Designing a small binder for an EndoU domain-containing protein

A proline sits in a loop of the target, flanked by arginine, lysine and histidine, and the starting binder gathers several side chains around it. The target is an EndoU domain-containing protein from Micromonosporaceae, possibly one domain of it, and the binder has 87 residues. All structures and outcomes here are predictions, not experimental results.

Target: MVRRRGGGRSGVFQPVEKWLRARLRHPRYQHVFRGHVVRKPHGLRGSGYHHRHNGWNPPGARVRRDADGMELILERNPSGTYRARVDVQAADGTWHPKDGSSTFFPDNWHPQRVENAIKDAFANRTPHPTNPRRWRGQSDGLVIEGSYDNFPTTTSWNSAWPIN

Starting binder: MSIVIKNLDYDVTHVLKEDDDGKWYVKDKDEDDYEPSEYSLDEPAPYGENYGGTPLSELSVGDIITVYYYDVEDDKLETFEFEVVEV

The binder meets the target along R39, K40, P41 and H42, at a second loop around N131 and R133, and near K98 and W161. Each trial makes mutations in the parent, the best binder so far, and is compared with it.

Problem: Assess whether H14Y and F80S damage predicted binding.

Solution: They don't; it improves, and this variant becomes the parent. In strand 2, H14 packs against target R39. Y14 does too, but also reaches P41 and hydrogen-bonds to the K40 backbone. In strand 5, the small S80 gives up most of phenylalanine's contact with target P41 and H42. Tyrosine's longer reach may help, though the mutations aren't tested separately.

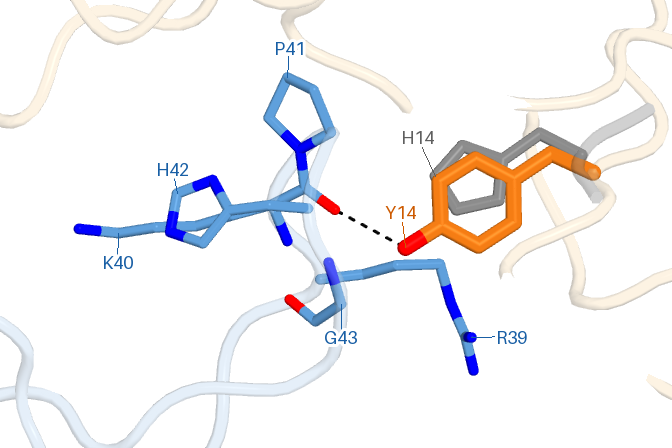
H14Y beside target R39, K40 and P41, with the old side chain gray, the new one orange and target residues blue. Here and below, any dashes link polar atoms that lie close in one sampled model; the text counts only contacts that most of the models share.

Problem: Is predicted binding impaired by Y14M and Y47W?

Solution: Yes, it is impaired. M14 still lies against target R39 but loses P41 and the hydrogen bond to K40. In a binder loop, W47 keeps tyrosine's contact with target P132 and adds N131. Methionine has neither ring nor hydroxyl, and that loss may outweigh anything tryptophan adds.

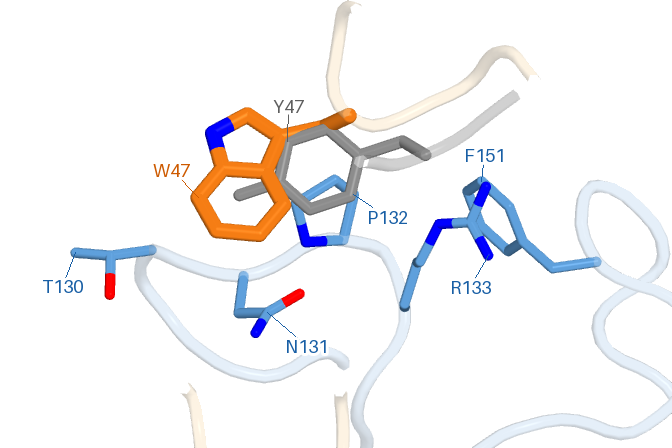
Y47W near target N131, P132 and R133.

Problem: Relative to the parent, would Y39L and E78Y be expected to raise or lower binding?

Solution: Raise it, most likely, and both carry forward. The loop residue L39 still packs against target K40 and P41, without tyrosine's backbone hydrogen bonds. In strand 5, E78 forms a salt bridge with target K40 but sits close to the negative D99. Y78 gives up the bridge and rests on H42 and D99, so relief of repulsion is a plausible contributor.

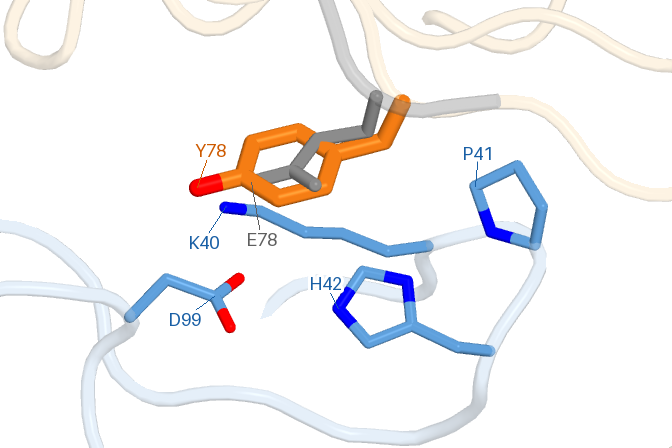
E78Y among target K40, H42 and D99.

Problem: Assess whether E38Q and L41I damage predicted binding.

Solution: They don't; it holds about steady, and the parent stays. Both binder positions lie in a loop, with no lasting target contact before or after, which may explain the tolerance.

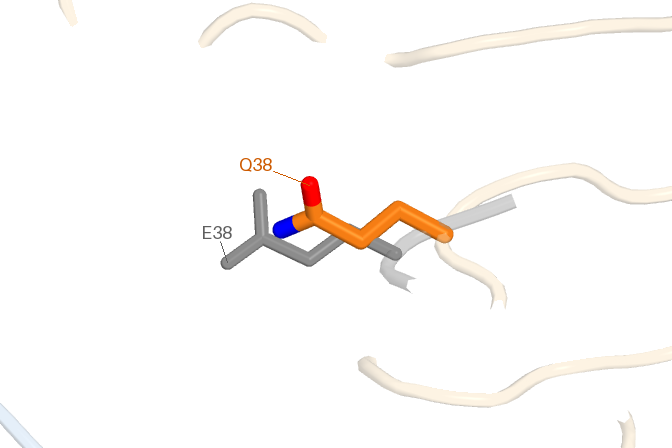
E38Q, with no target residue near enough to draw.

Problem: Is predicted binding impaired by E35R and E73D?

Solution: Yes, severely, and the variant has no reliable placement on the target. In the parent, the loop residue E35 pairs with target R39, where an arginine would face a like charge. E73, in another loop, pairs with target K98, packs against W161 and hydrogen-bonds through its backbone to R134. The shorter aspartate may not span that site. Either mutation could be responsible.

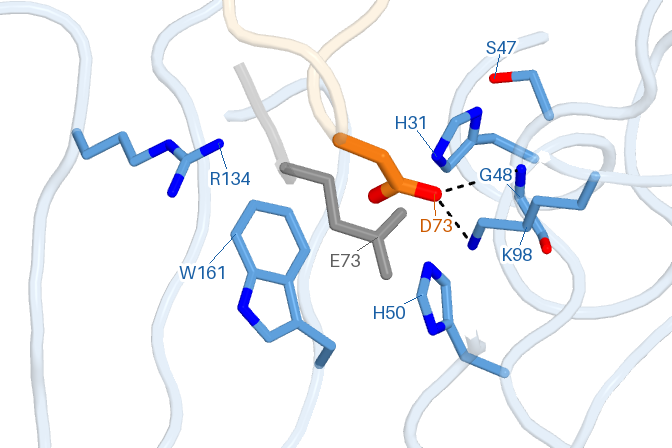
E73D with target H50, K98, R134 and W161.

Problem: Would Y14D and A45S be expected to raise or lower binding?

Solution: Lower it, most likely, and by a lot. D14 only grazes target R39 and loses the bond to the K40 backbone, while binder D28 loses its salt bridge to R39. Loop position 45 makes no lasting contact either way. A negative charge beside arginine sounds attractive, but seems a poor substitute for tyrosine's packing and reach.

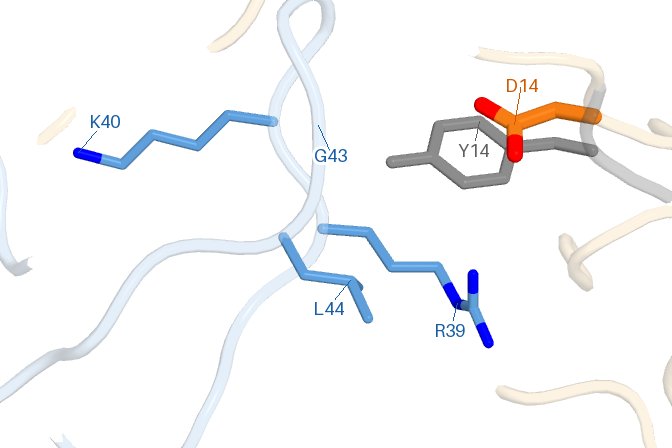
Y14D near target R39 and K40.

Problem: Assess whether V72Y and T79V damage predicted binding.

Solution: They do; it suffers. In its loop, V72 packs against target R133 and S147. Y72 adds a hydrogen bond to R133 and keeps the backbone bond to R134, but leaves S147, and binder Y70 loses its packing on R133. Position 79, in strand 5, only brushes target P41 either way. A large ring may fit less well than compact valine.

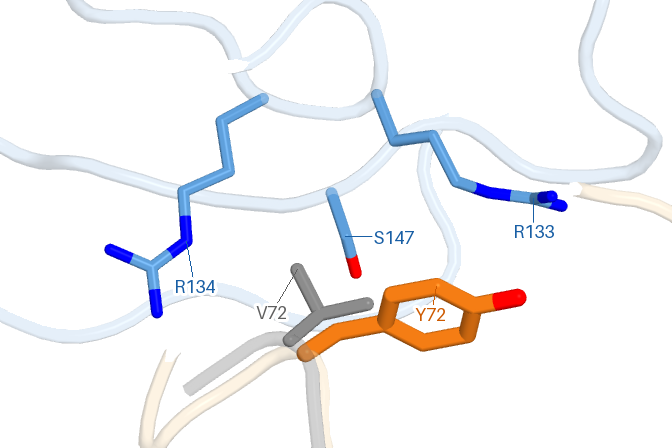
V72Y beside target R133, R134 and S147.

Problem: Is predicted binding impaired by E35T and P46Q?

Solution: No, it's preserved, and the parent is kept. T35 replaces the salt bridge to target R39 with a hydrogen bond, and the loop residue Q46 loses proline's faint contact with target P132. A neutral polar group at binder position 35 appears to be enough.

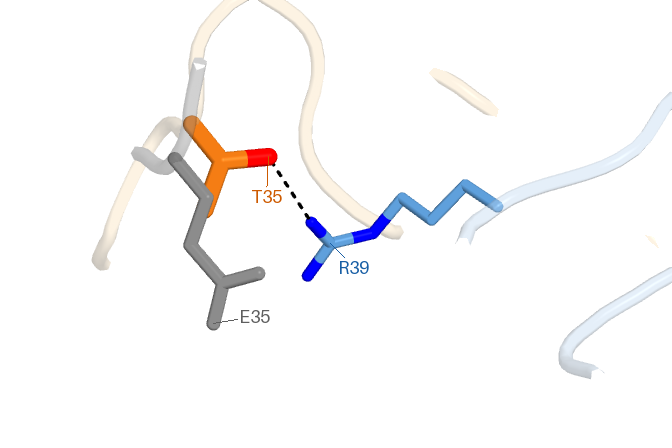
E35T next to target R39.

Problem: Would V12R and K27Y be expected to raise or lower binding?

Solution: Lower it sharply, most likely, and no dependable bound structure emerges. In the parent, V12 in strand 2 lightly touches target P41, H42 and G43, while K27 in strand 3 grazes R39. A long, positive arginine might crowd this already basic loop, but such light contacts don't establish a cause.

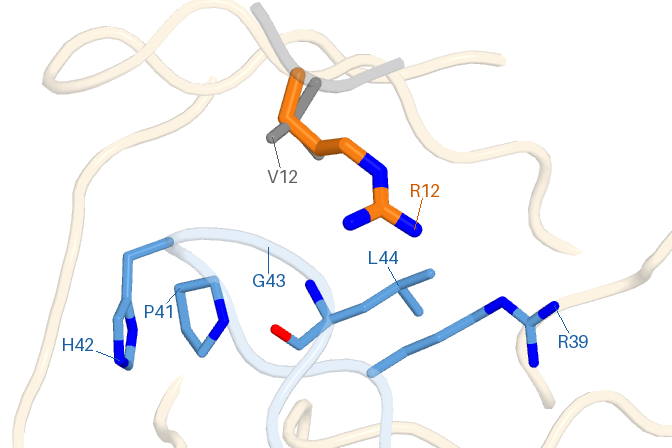
V12R, laid onto the earlier design's pose, near target P41, H42 and G43.

Problem: Assess whether E38Q, A45I and L59Y damage predicted binding.

Solution: They don't; it is stable, and the parent remains. None of these loop positions has a lasting contact in the parent. Q38 now brushes target V38, I45 brushes R133 and Y59 stays clear, apparently too little to matter.

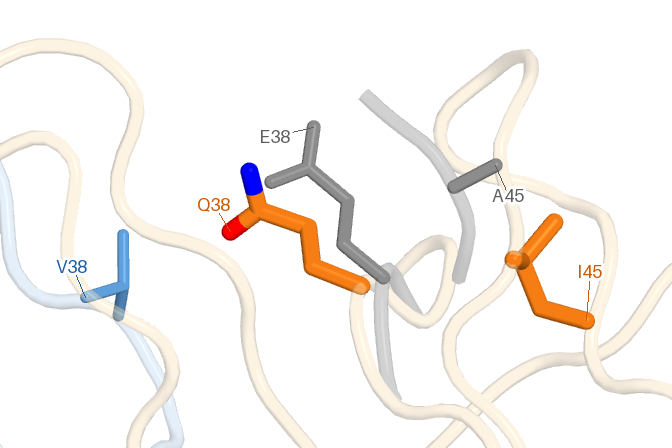
A45I and E38Q with target V38, the old binder laid onto the new pose.

Problem: Is predicted binding impaired by L39F, V67A and F82A?

Solution: Yes, it weakens. F39 packs against target K40 and P41 as leucine does, and A67 in strand 4 settles against P41, which valine only grazes. In strand 5, however, A82 loses phenylalanine's packing on P41, and binder E73 also loses its backbone bond to target R134. Removing a ring from around the proline may be part of the cost.

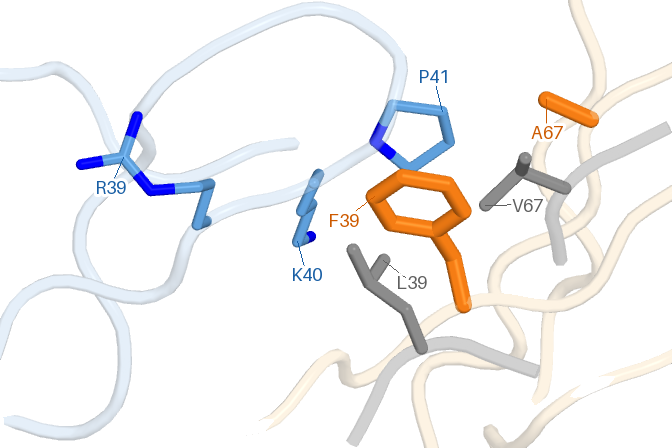
L39F and V67A around target R39, K40 and P41.

Problem: Would Y68D, V72L and Y78L be expected to raise or lower binding?

Solution: Lower it greatly, most likely, leaving the binder's position uncertain. The mutations alter the parent's V72, against target R133 and S147, and remove Y78 from H42 and D99. Y68, in strand 4, scarcely meets target P41, but aspartate favors strands poorly and could unsettle the fold. The three effects can't be separated.

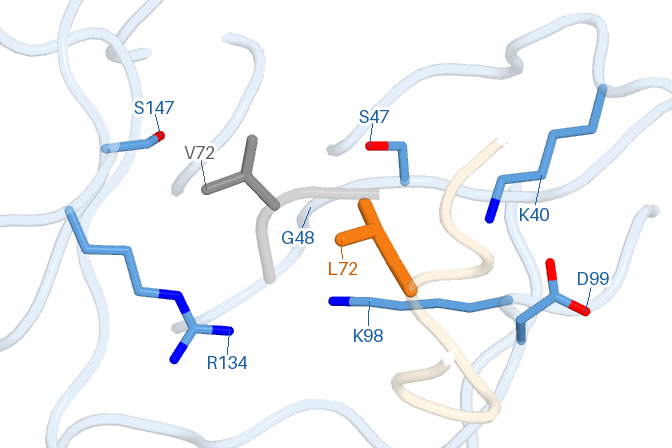
V72L, laid onto the earlier design's pose, near target K98, R134 and S147.

Problem: Assess whether Y14F, E49Q and F82L damage predicted binding.

Solution: They do; it declines. F14 packs against target P41, losing tyrosine's contact with R39 and its bond to the K40 backbone. L82 retains only a trace of phenylalanine's contact with P41, and loop position 49 stays at the fringe of target R133. The result suggests that tyrosine's hydroxyl matters, though the smaller L82 may also contribute.

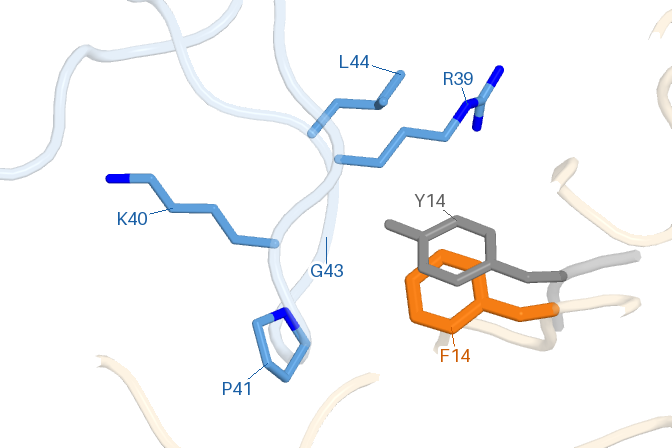
Y14F beside target R39, K40 and P41.

Problem: Is predicted binding impaired by Y14D and Y70N?

Solution: Yes, badly, with no trustworthy arrangement of the complex. The parent's Y14 holds target R39 and K40, while Y70, in strand 4, hydrogen-bonds to N131 and packs against R133. Short polar replacements probably loosen both patches at once.

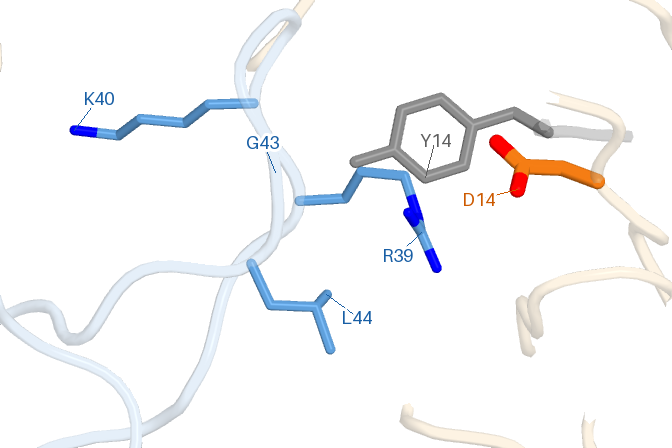
Y14D with target R39, K40 and G43.

Problem: Would Y68R and Y78K be expected to raise or lower binding?

Solution: Lower it steeply, most likely, and the variant can't be placed with confidence. K78 might seem suited to target D99, but it removes the ring resting there and on H42. R68 replaces a tyrosine that hardly touches target P41. Added positive charge near a basic site could hurt, as could losing either ring.

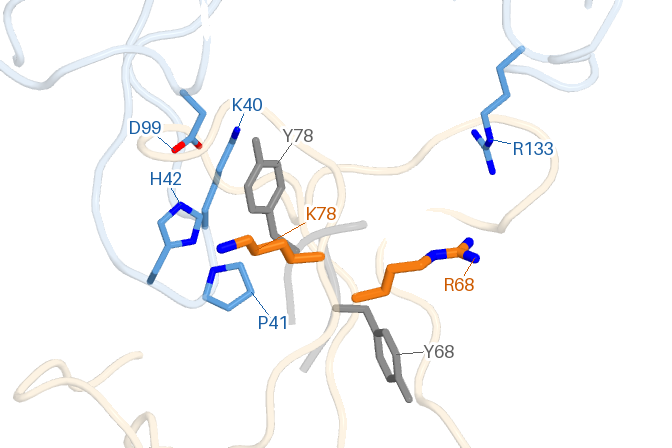
Y78K and Y68R, laid onto the earlier design's pose, near target P41, H42 and D99.

Problem: Assess whether E73D and D75E damage predicted binding.

Solution: They do; it suffers heavily. D73 hydrogen-bonds to target H31 and S159 but loses K98, W161 and the backbone bond to R134. In strand 5, E75 trades aspartate's hydrogen bond to target N131 for a salt bridge with R134, and comes close to the negative E145. Both mutations keep the charge, so side-chain length seems to matter here.

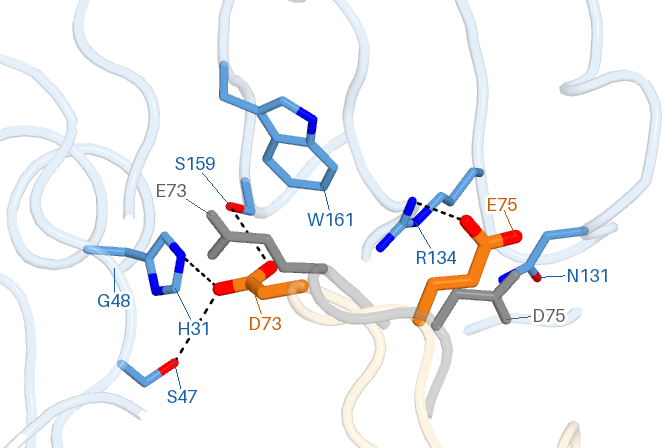
E73D and D75E among target H31, N131, R134 and W161.

Problem: Is predicted binding impaired by E31S, E38Q and P44D?

Solution: Not at all; it's enhanced, and all three are kept. These loop positions have no lasting target contact in the parent. Afterwards Q38 just brushes target V38, and binder Y47 loses its packing on P132. The contacts don't explain the gain, and the earlier variants containing E38Q are about level with their parent.

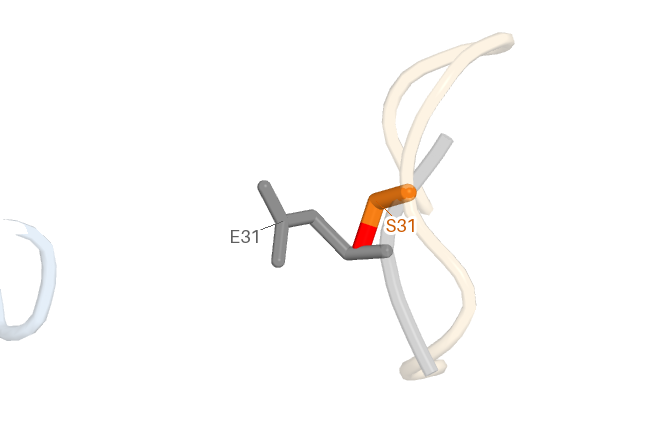
E31S, with no target residue close enough to show.

The best design overall carries H14Y, E31S, E38Q, Y39L, P44D, E78Y and F80S. It is predicted to bind far better than the starting binder, with a confidently modelled interface.

Final binder: MSIVIKNLDYDVTYVLKEDDDGKWYVKDKDSDDYEPSQLSLDEDAPYGENYGGTPLSELSVGDIITVYYYDVEDDKLYTSEFEVVEV

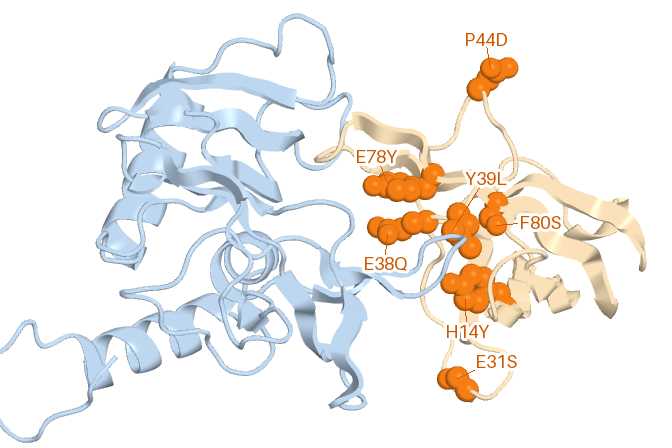
The final complex, with the target pale blue, the binder pale orange and side chains that differ from the start as orange spheres.

What does this target want from a binder? The predictions favor packing around target P41, supplied by binder L39, V67, Y69 and F82. They favor tyrosine at 14, lying against target R39 and bonding to the K40 backbone, and at 78, resting on H42 and D99. Binder D28 and D71 pair with target R39 and K40, while position 35 accepts glutamate or threonine. On the other side, the predictions favor Y70 and D75 at target N131, compact V72 against R133 and S147, and a full-length E73 reaching K98 and W161.

They disfavor variants that replace Y14, Y68, Y70 or Y78, enlarge V72, shorten E73, shrink F82 or add positive charge near the basic loop. Because every trial combines mutations, these preferences are inferences, best supported where they recur.